Nanobody side chains against a nuclear transport factor 2 family protein

The nanobody covers a patch of this bacterial nuclear transport factor 2 family protein where helices, strands and loops meet, a surface that mixes hydrophobic side chains with polar and charged ones. All structures and binding changes here are computed, and none has been checked by measurement.

Target sequence: MACHGLVTHRQHSLPGMPGAVSNRGPGHRWLKDSAPPMQSETSPALRVVREYLAALQAGVAGDDLARFFTPDAIQVELPNALNPGGQTSDLPAILSRSLQGRQVLASQTFEILGELAAGDNVAVEARWTGVLAIPLGALSAGAQMRAHFAMFFETREGLIHRQRNYDCFEKW

Starting nanobody, numbered sequentially along its chain: QLQLVESGGGLVQAGGSMRLSCAASGSISTYFMGWHRQAPGKQRELVAAIFDGTTYYDDSVKGRFTISRDNTKNTVYLQMNSLKVEDTAVYYCARLESGPGLGFYWGQGTQVTVSS

The predicted pose of the binder on its target:
């Protein structure tokens, strides 16, 4: 099953930089016509999540990531192709693995497909692409992996307190 | 919590053979499992790996080292033949862990010393 996954992080560009008016015809979007303006009135929850993902994409790792989390943060990875048993990590483990990830990935990106925020909760859908620094299965170093991520965050006072990831890797 | 315990290291003469074992406290059957080594003053480097039915070997050990696993015992092996002095290092068993930053869970390491 394709929902086995590698969780990695990237800086992303928000859609809608100046002049982001779509030429799409009326009624083609499945989204509400009057969705709240998320980016300009961003909640503290949405802000910290966006900044965290951008930091990951920029290659920030280790102790420099701690500022995004509460000290007692918990990150849950559901079963996926690279971690069939899933995993739960506390903050020290989150930070330590971010440093090791630089040895596995040369780079990664998150293409944000959708964001929802309600109070202290944030959900993000992203297409993830990782460029390998080492071989992985049949893939050589320099090859790409792709995945579809659903990420759920609960924040506390503008910091990530809980995160749960559903990482659906494409076959490689 | 997962534990990886390496064993089988020690002193060996150049040209000799040695087999390392890595006993895991949990399943390894569908994970990327690797052997890395770290010589004094050098960075830890991936030497051999097994994942998704495929094996990988660094060019420096290809043809001399063989990785294998026994899923019923949750154990990964590294058979090392035709050892050279430059193979001297601490050898670490690792399981690839996903998560932010993607990384390895490491064992404690086992010393391999190849004497001339």
């Amino acid at each position: 099953m394709a929902c086995h996954g590698l969780v990695t992080h990237r800086q992303h560009s928000l859609p809608g930089m100046p002049g982001a008016v779509s030429n799409r015809g009326p009624g083609h979007r499945w989204l509400k016509d009057s969705a709240p303006p998320m980016q300009s009135e961003t909640s503290p929850a949405l802000r910290v999540v966006r900044e965290y993902l951008a930091a990951l994409q920029a290659g920030v790792a280790g102790d420099d990531l701690a500022r995004f989390f509460t000290p007692d943060a918990i990150q849950v990875e559901l079963p996926n192709a690279l971690n069939p048993g899933g995993q739960t990590s506390d903050l020290p483990a989150i930070l330590s693995r971010s440093l090791q990830g630089r040895q596995v990935l040369a780079s990664q990106t998150f293409e944000i497909l959708g964001e929802l925020a309600a109070g202290d909760n944030v959900a993000v859908e992203a297409r993830w692409t990782g460029v390998l620094a080492i071989p992985l299965g049949a893939l050589s170093a320099g090859a790409q992996m792709r995945a579809h991520f659903a990420m759920f965050f609960e924040t506390r006072e503008g910091l990530i307190h809980r995160q749960r990831n559903y990482d659906c890797f494409e076959k490689w | 919590q997962l534990q990886l315990v390496e064993s089988g290291g020690g002193l060996v003469q150049a040209g000799g053979s040695m087999r390392l074992s890595c006993a895991a406290s949990g399943s390894i059957s569908t994970y990327f499992m690797g052997w890395h080594r770290q010589a004094p003053g050098k960075q830890r480097e991936l030497v051999a790996a097994i994942f998704d039915g495929t094996t990988y070997y660094d060019d420096s050990v290809k043809g001399r080292f063989t990785i294998s696993r026994d899923n019923t015992k949750n154990t990964v092996y590294l058979q090392m033949n035709s050892l050279k002095v430059e193979d001297t290092a601490v050898y670490y068993c690792a399981r690839l862990e996903s998560g932010p930053g993607l990384g390895f869970y490491w064992g404690q390491g086992t010393q391999v010393t190849v004497s001339s």

What does F104T do? In the binder's CDR3 loop, Phe104 rests on target Val104 and Ile134, and its backbone hydrogen-bonds to target Gln100.

Result: Predicted binding is reduced, and no reliable pose emerges. Threonine is probably too small and polar to cover the two hydrophobic residues, so Phe104 stays.

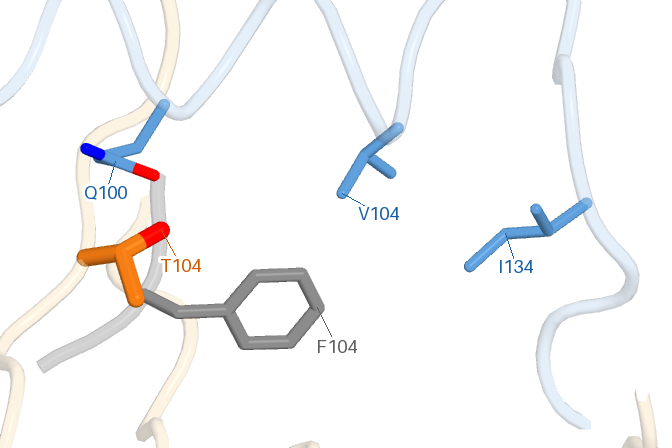
F104T, with the old side chain gray, the new one orange, and target Gln100, Val104 and Ile134 blue. Only one of the repeated predictions is pictured each time, with dashes for its possible hydrogen bonds; the text goes by what most predictions agree on, which may be fewer bonds.

What about G103N with Y105L? In CDR3, Gly103 grazes target Arg97, Gln100 and Gly101, while Tyr105 just reaches Gln100.

Result: Predicted binding is essentially unchanged, and neither swap is kept. Asn103 hydrogen-bonds to target Arg97 and lies against Gln100, binder Glu97 gains a salt bridge to Arg97, and Leu105 makes no lasting contact. The new polar bonds may only repay the cost of shedding water.

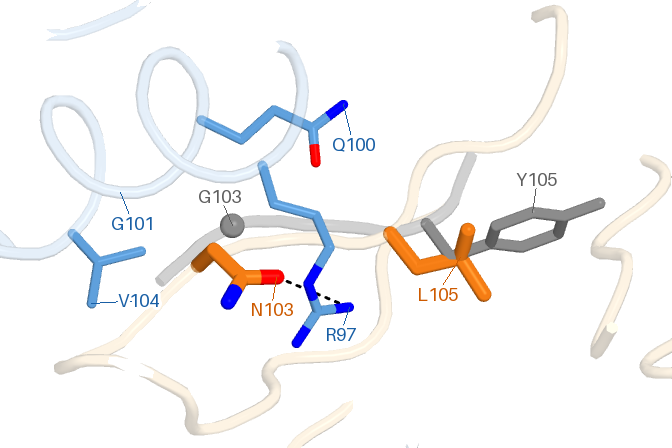
G103N and Y105L beside target Arg97, Gln100, Gly101 and Val104.

How does S98P fare? The binder's Ser98, in CDR3, hydrogen-bonds to target Glu77.

Result: The variant underperforms in silico, cannot be placed with confidence and is dropped. Proline removes the hydroxyl and restricts the backbone, either of which could matter.

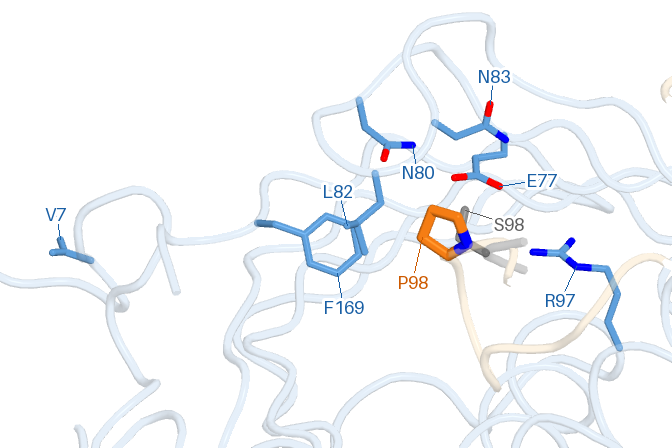
S98P near target Glu77, Asn80, Leu82 and Phe169.

What happens when F51L is paired with S98H? Phe51 in CDR2 contacts target Gly137 and Trp172, while binder Ser98 bonds to target Glu77.

Result: The pair is predicted to destabilize the complex and is set aside. No dependable pose is found. Histidine may be too bulky for the serine's place, but the two effects cannot be separated.

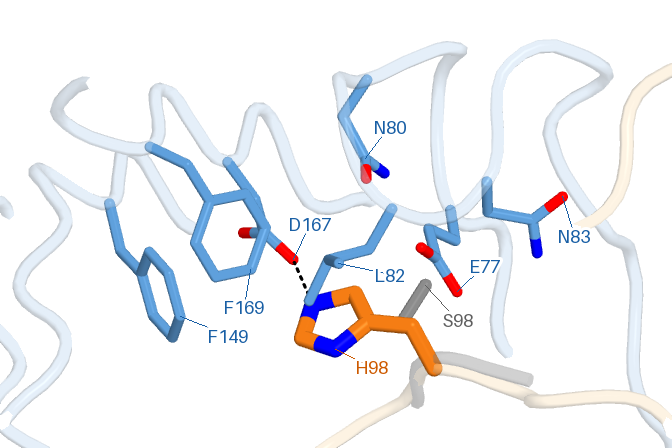
S98H among target Glu77, Phe149, Asp167 and Phe169.

What follows from L96V and G101E, both in CDR3? Leu96 sits against target Val104 and Leu136, and binder Gly101 brushes target His9, Arg97 and Gly101.

Result: Predicted binding is reduced and the pose is uncertain, so both are discarded. Valine may fall short of the hydrophobic patch, or glutamate may crowd the loop.

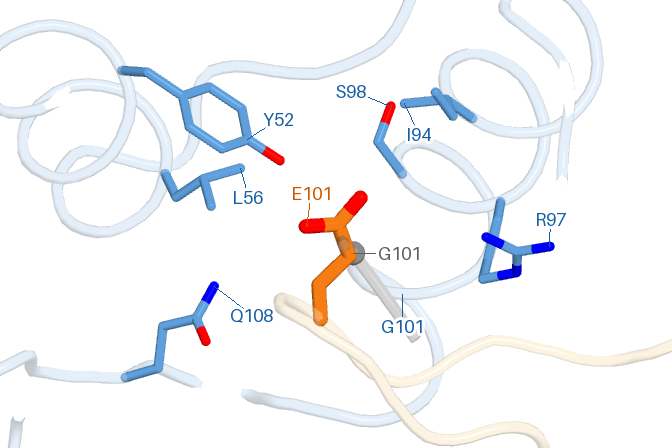
G101E near target Tyr52, Leu56, Arg97 and Gln108.

How do F51S and P100M do together? Binder Phe51 lies on target Gly137 and Trp172, and Pro100 in CDR3 touches target Gln75.

Result: This variant underperforms in silico, leaving the start as the best design so far. Without a trustworthy pose, contacts cannot explain why, and neither swap can be blamed alone.

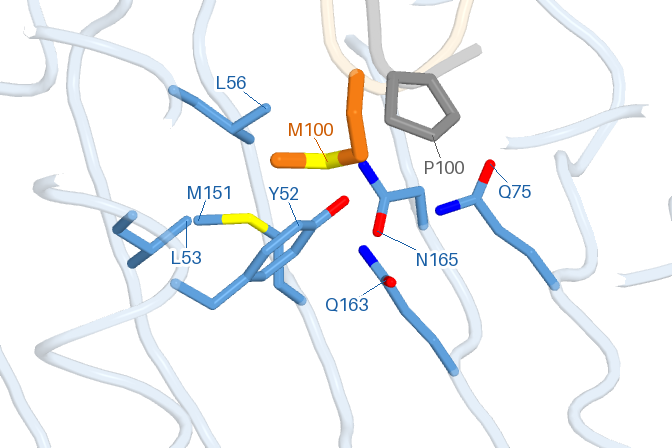
P100M near target Leu56, Gln75 and Met151.

What does E97Q change? The binder's Glu97, in CDR3, only skims target Asn83, Gln87 and Arg97.

Result: Predicted binding is improved, and the swap is carried forward. Gln97 settles against target Asn83 and Arg97. Binder Ser98 now bonds to target Asp167 and holds Glu77 through its backbone instead of its side chain. The backbone of binder Gly99 gains a bond to target Arg97, while binder Leu102 loses its backbone bond to target Gly101. A neutral amide may be easier to bury than a charge, letting the loop reseat.

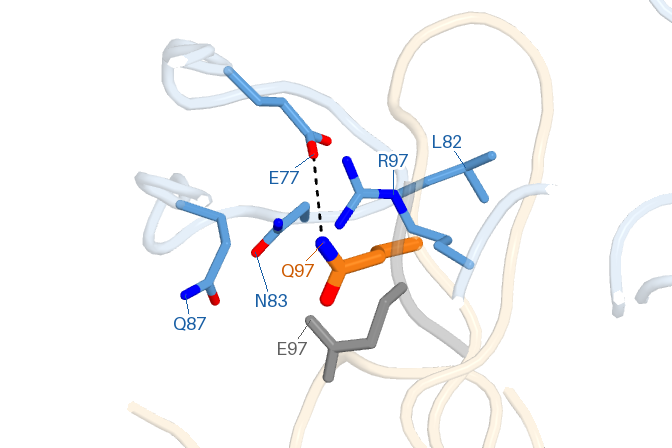
E97Q beside target Asn83, Gln87 and Arg97.

What is the effect of S98H with G99E? Binder Ser98 bonds to target Glu77 and Asp167 and touches Phe169, while the Gly99 backbone bonds to target Arg97.

Result: Predicted binding is sharply reduced, with no credible pose, and the pair is rejected. Larger side chains probably crowd this spot, and glutamate may also be repelled by the target's nearby acids.

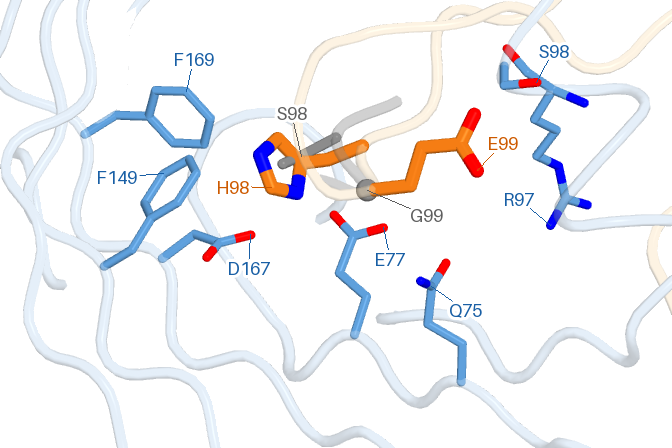
S98H and G99E near target Glu77, Arg97, Asp167 and Phe169.

And Y31Q with S98Y? Tyr31 in CDR1 lies along target Asn83 and Pro84, hydrogen-bonding to Asn83 and the Gly85 backbone. Binder Ser98 contacts target Glu77, Asp167 and Phe169.

Result: These swaps are predicted to destabilize the complex and are not kept. The pose is unresolved. Every replacement tried for Ser98 appears in a losing variant, suggesting a need for something small and polar, though losing Tyr31 could also contribute.

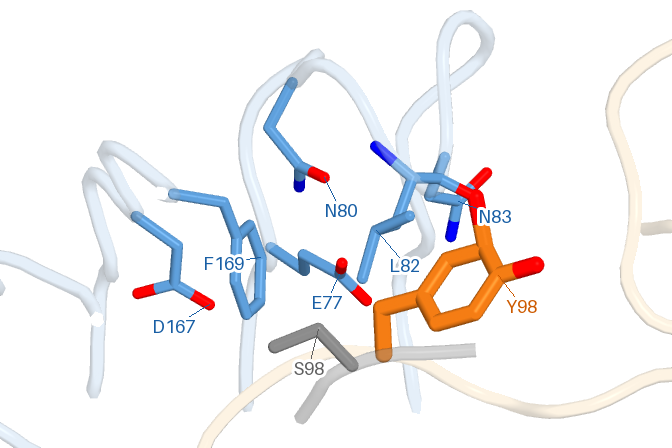
S98Y near target Glu77, Asn83, Asp167 and Phe169.

How does P100M behave alone? In the best design so far, binder Pro100 leans on target Leu56.

Result: The variant outperforms that design in silico and replaces it. Met100 keeps Leu56 and reaches target Phe110 and Met151, so its flexible chain probably fills a hydrophobic pocket. Binder Phe51 gains target Leu82 and binder Thr54 gains Gly137, while the Ser98 side chain returns from target Asp167 to Glu77. The earlier loss with P100M may reflect its partner F51S or the absence of Gln97.

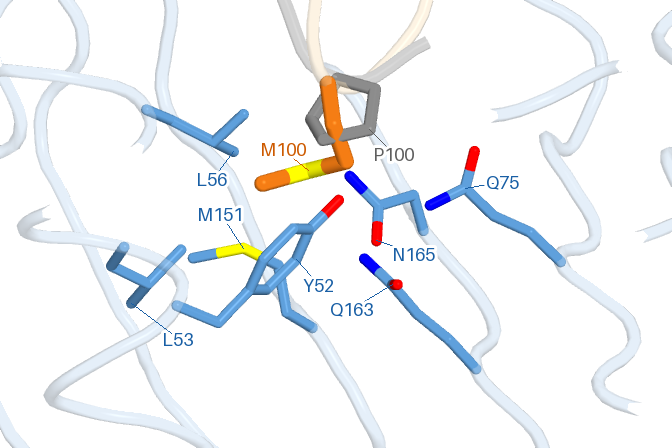
P100M with target Tyr52, Leu53, Leu56 and Met151.

What comes of F32Y with T55I? Phe32 in CDR1 touches target Leu136, whereas Thr55 in CDR2 has no regular target contact.

Result: The pair is predicted to stabilize the complex, and both are kept. Tyr32 still touches Leu136 and Ile55 still has no steady partner, so the contacts do not explain the gain.

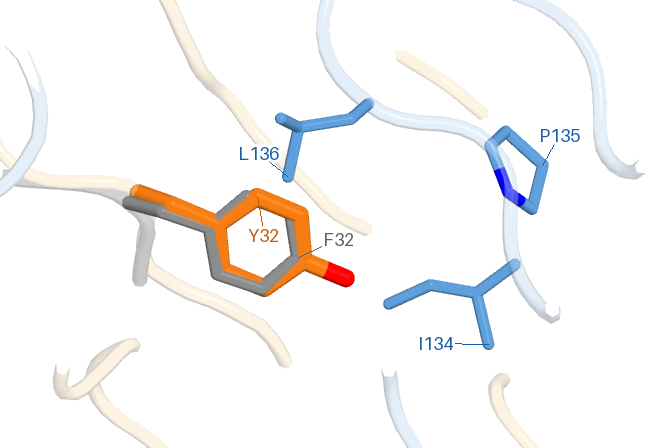
F32Y beside target Ile134, Pro135 and Leu136.

What if F51S comes with G103S? Binder Phe51 now meets target Leu82, Leu136 and Trp172, and binder Gly103 grazes target Gln100 and Val104.

Result: Predicted binding is about the same, and neither swap is adopted. Ser51 loses steady contact, while Ser103 rests on Gln100. Binder Asp52 loses a bond to target Trp172, but binder Tyr32, Leu46 and Tyr56 all gain contact with target Gly137. This rearrangement may offset the missing ring.

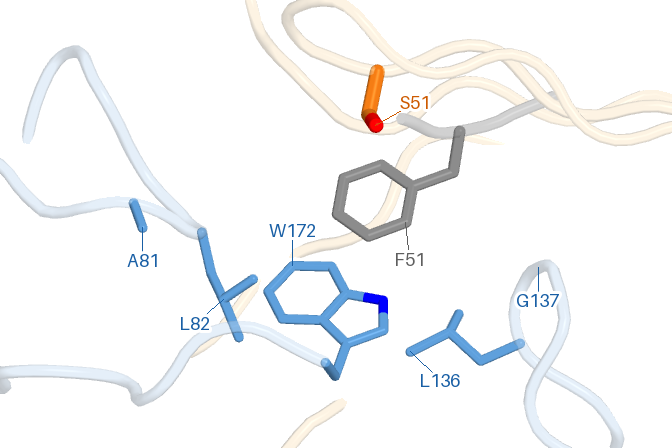
F51S near target Leu82, Leu136, Gly137 and Trp172.

Where do Y32F and G101D lead? Binder Tyr32 sits on target Leu136, and binder Gly101 lightly touches target Arg97 and Gln108.

Result: The variant underperforms in silico and is dropped. Phe32 keeps Leu136, and Asp101 forms a salt bridge with target Arg97. However, binder Met100 shifts from target Leu56 and Phe110 toward Glu77 and Asn165, and binder Leu96 loses target Val104. Lost hydrophobic packing may outweigh the salt bridge, although removing the Tyr32 hydroxyl could also count.

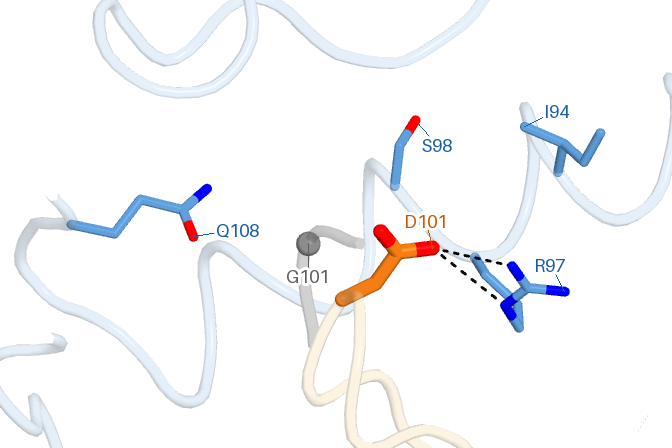
G101D beside target Ile94, Arg97, Ser98 and Gln108.

What do L96G and F104L do together? Binder Leu96 contacts target Leu82 and Val104. Binder Phe104 covers target Gln103, Val104 and Ile134, with a backbone bond to Gln100.

Result: Predicted binding is greatly reduced, no reliable pose is found, and both are rejected. Trimming two side chains around target Val104 probably hollows out a hydrophobic cluster, and glycine may loosen the loop.

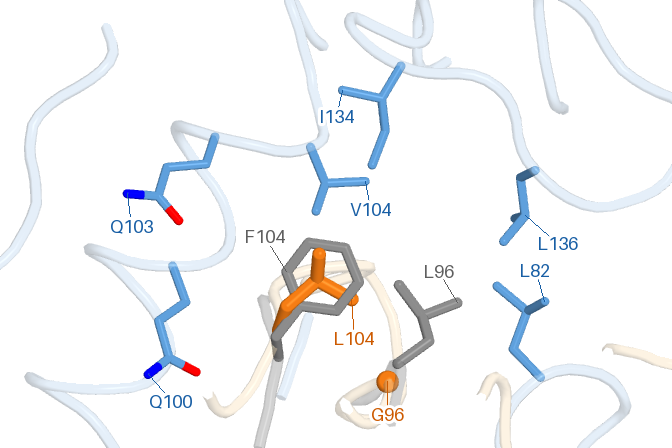
L96G and F104L near target Leu82, Val104, Ile134 and Leu136.

How does T30G fare with T54I? Thr30 in CDR1 just brushes target Pro84, and Thr54 in CDR2 touches target Gly137.

Result: Predicted binding is improved, and both swaps are kept. Gly30 skims target Ala81 and Pro84, and Ile54 stays on Gly137. The binder's Met100 backbone gains a bond to target Gln108, while the backbone bond between binder Leu102 and target Gly101, which had re-formed, is lost. Isoleucine may cover the target loop better, but neither swap is tested alone.

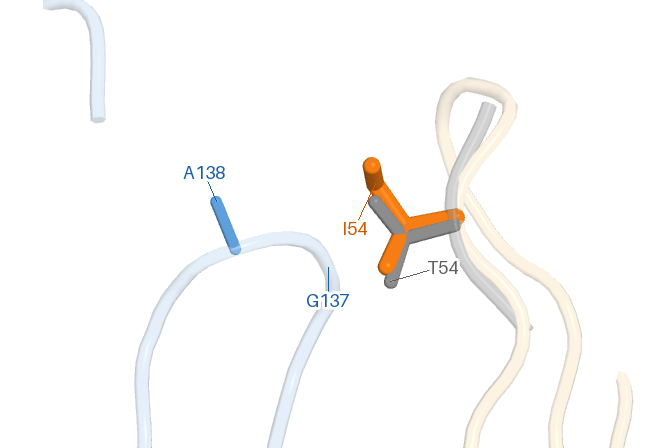
T54I beside target Gly137 and Ala138.

The best design overall carries T30G, F32Y, T54I, T55I, E97Q and P100M. It far outperforms the start in silico, and its interface is predicted with confidence.

Final sequence: QLQLVESGGGLVQAGGSMRLSCAASGSISGYYMGWHRQAPGKQRELVAAIFDGIIYYDDSVKGRFTISRDNTKNTVYLQMNSLKVEDTAVYYCARLQSGMGLGFYWGQGTQVTVSS

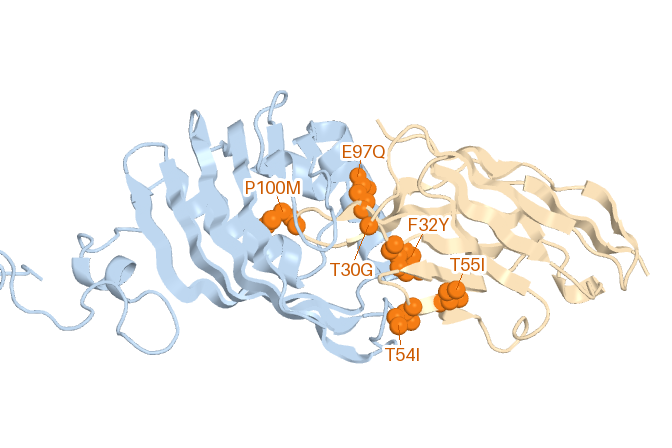
The final complex, with the target pale blue, the binder pale orange and side chains that differ from the start as orange spheres.

What does this target want from a binder? The predictions favor substantial hydrophobic side chains in CDR3: Leu96, Leu102 and Phe104 around target Val104, and Met100 reaching target Leu56, Phe110 and Met151. Between them, they favor neutral Gln97 against target Arg97, and small Ser98 and Gly99 hydrogen-bonding to target Glu77.

At the flanks, the favored design places Tyr31 on target Asn83 and Pro84, and Tyr32, Phe51, Ile54 and Tyr56 along target Pro135 to Gly137, though Phe51 appears replaceable in one setting. The predictions argue against shrinking binder positions 96 and 104, putting proline or a bulky ring at 98, or adding acids at 99 and 101, with the caution that most of this evidence comes from paired swaps.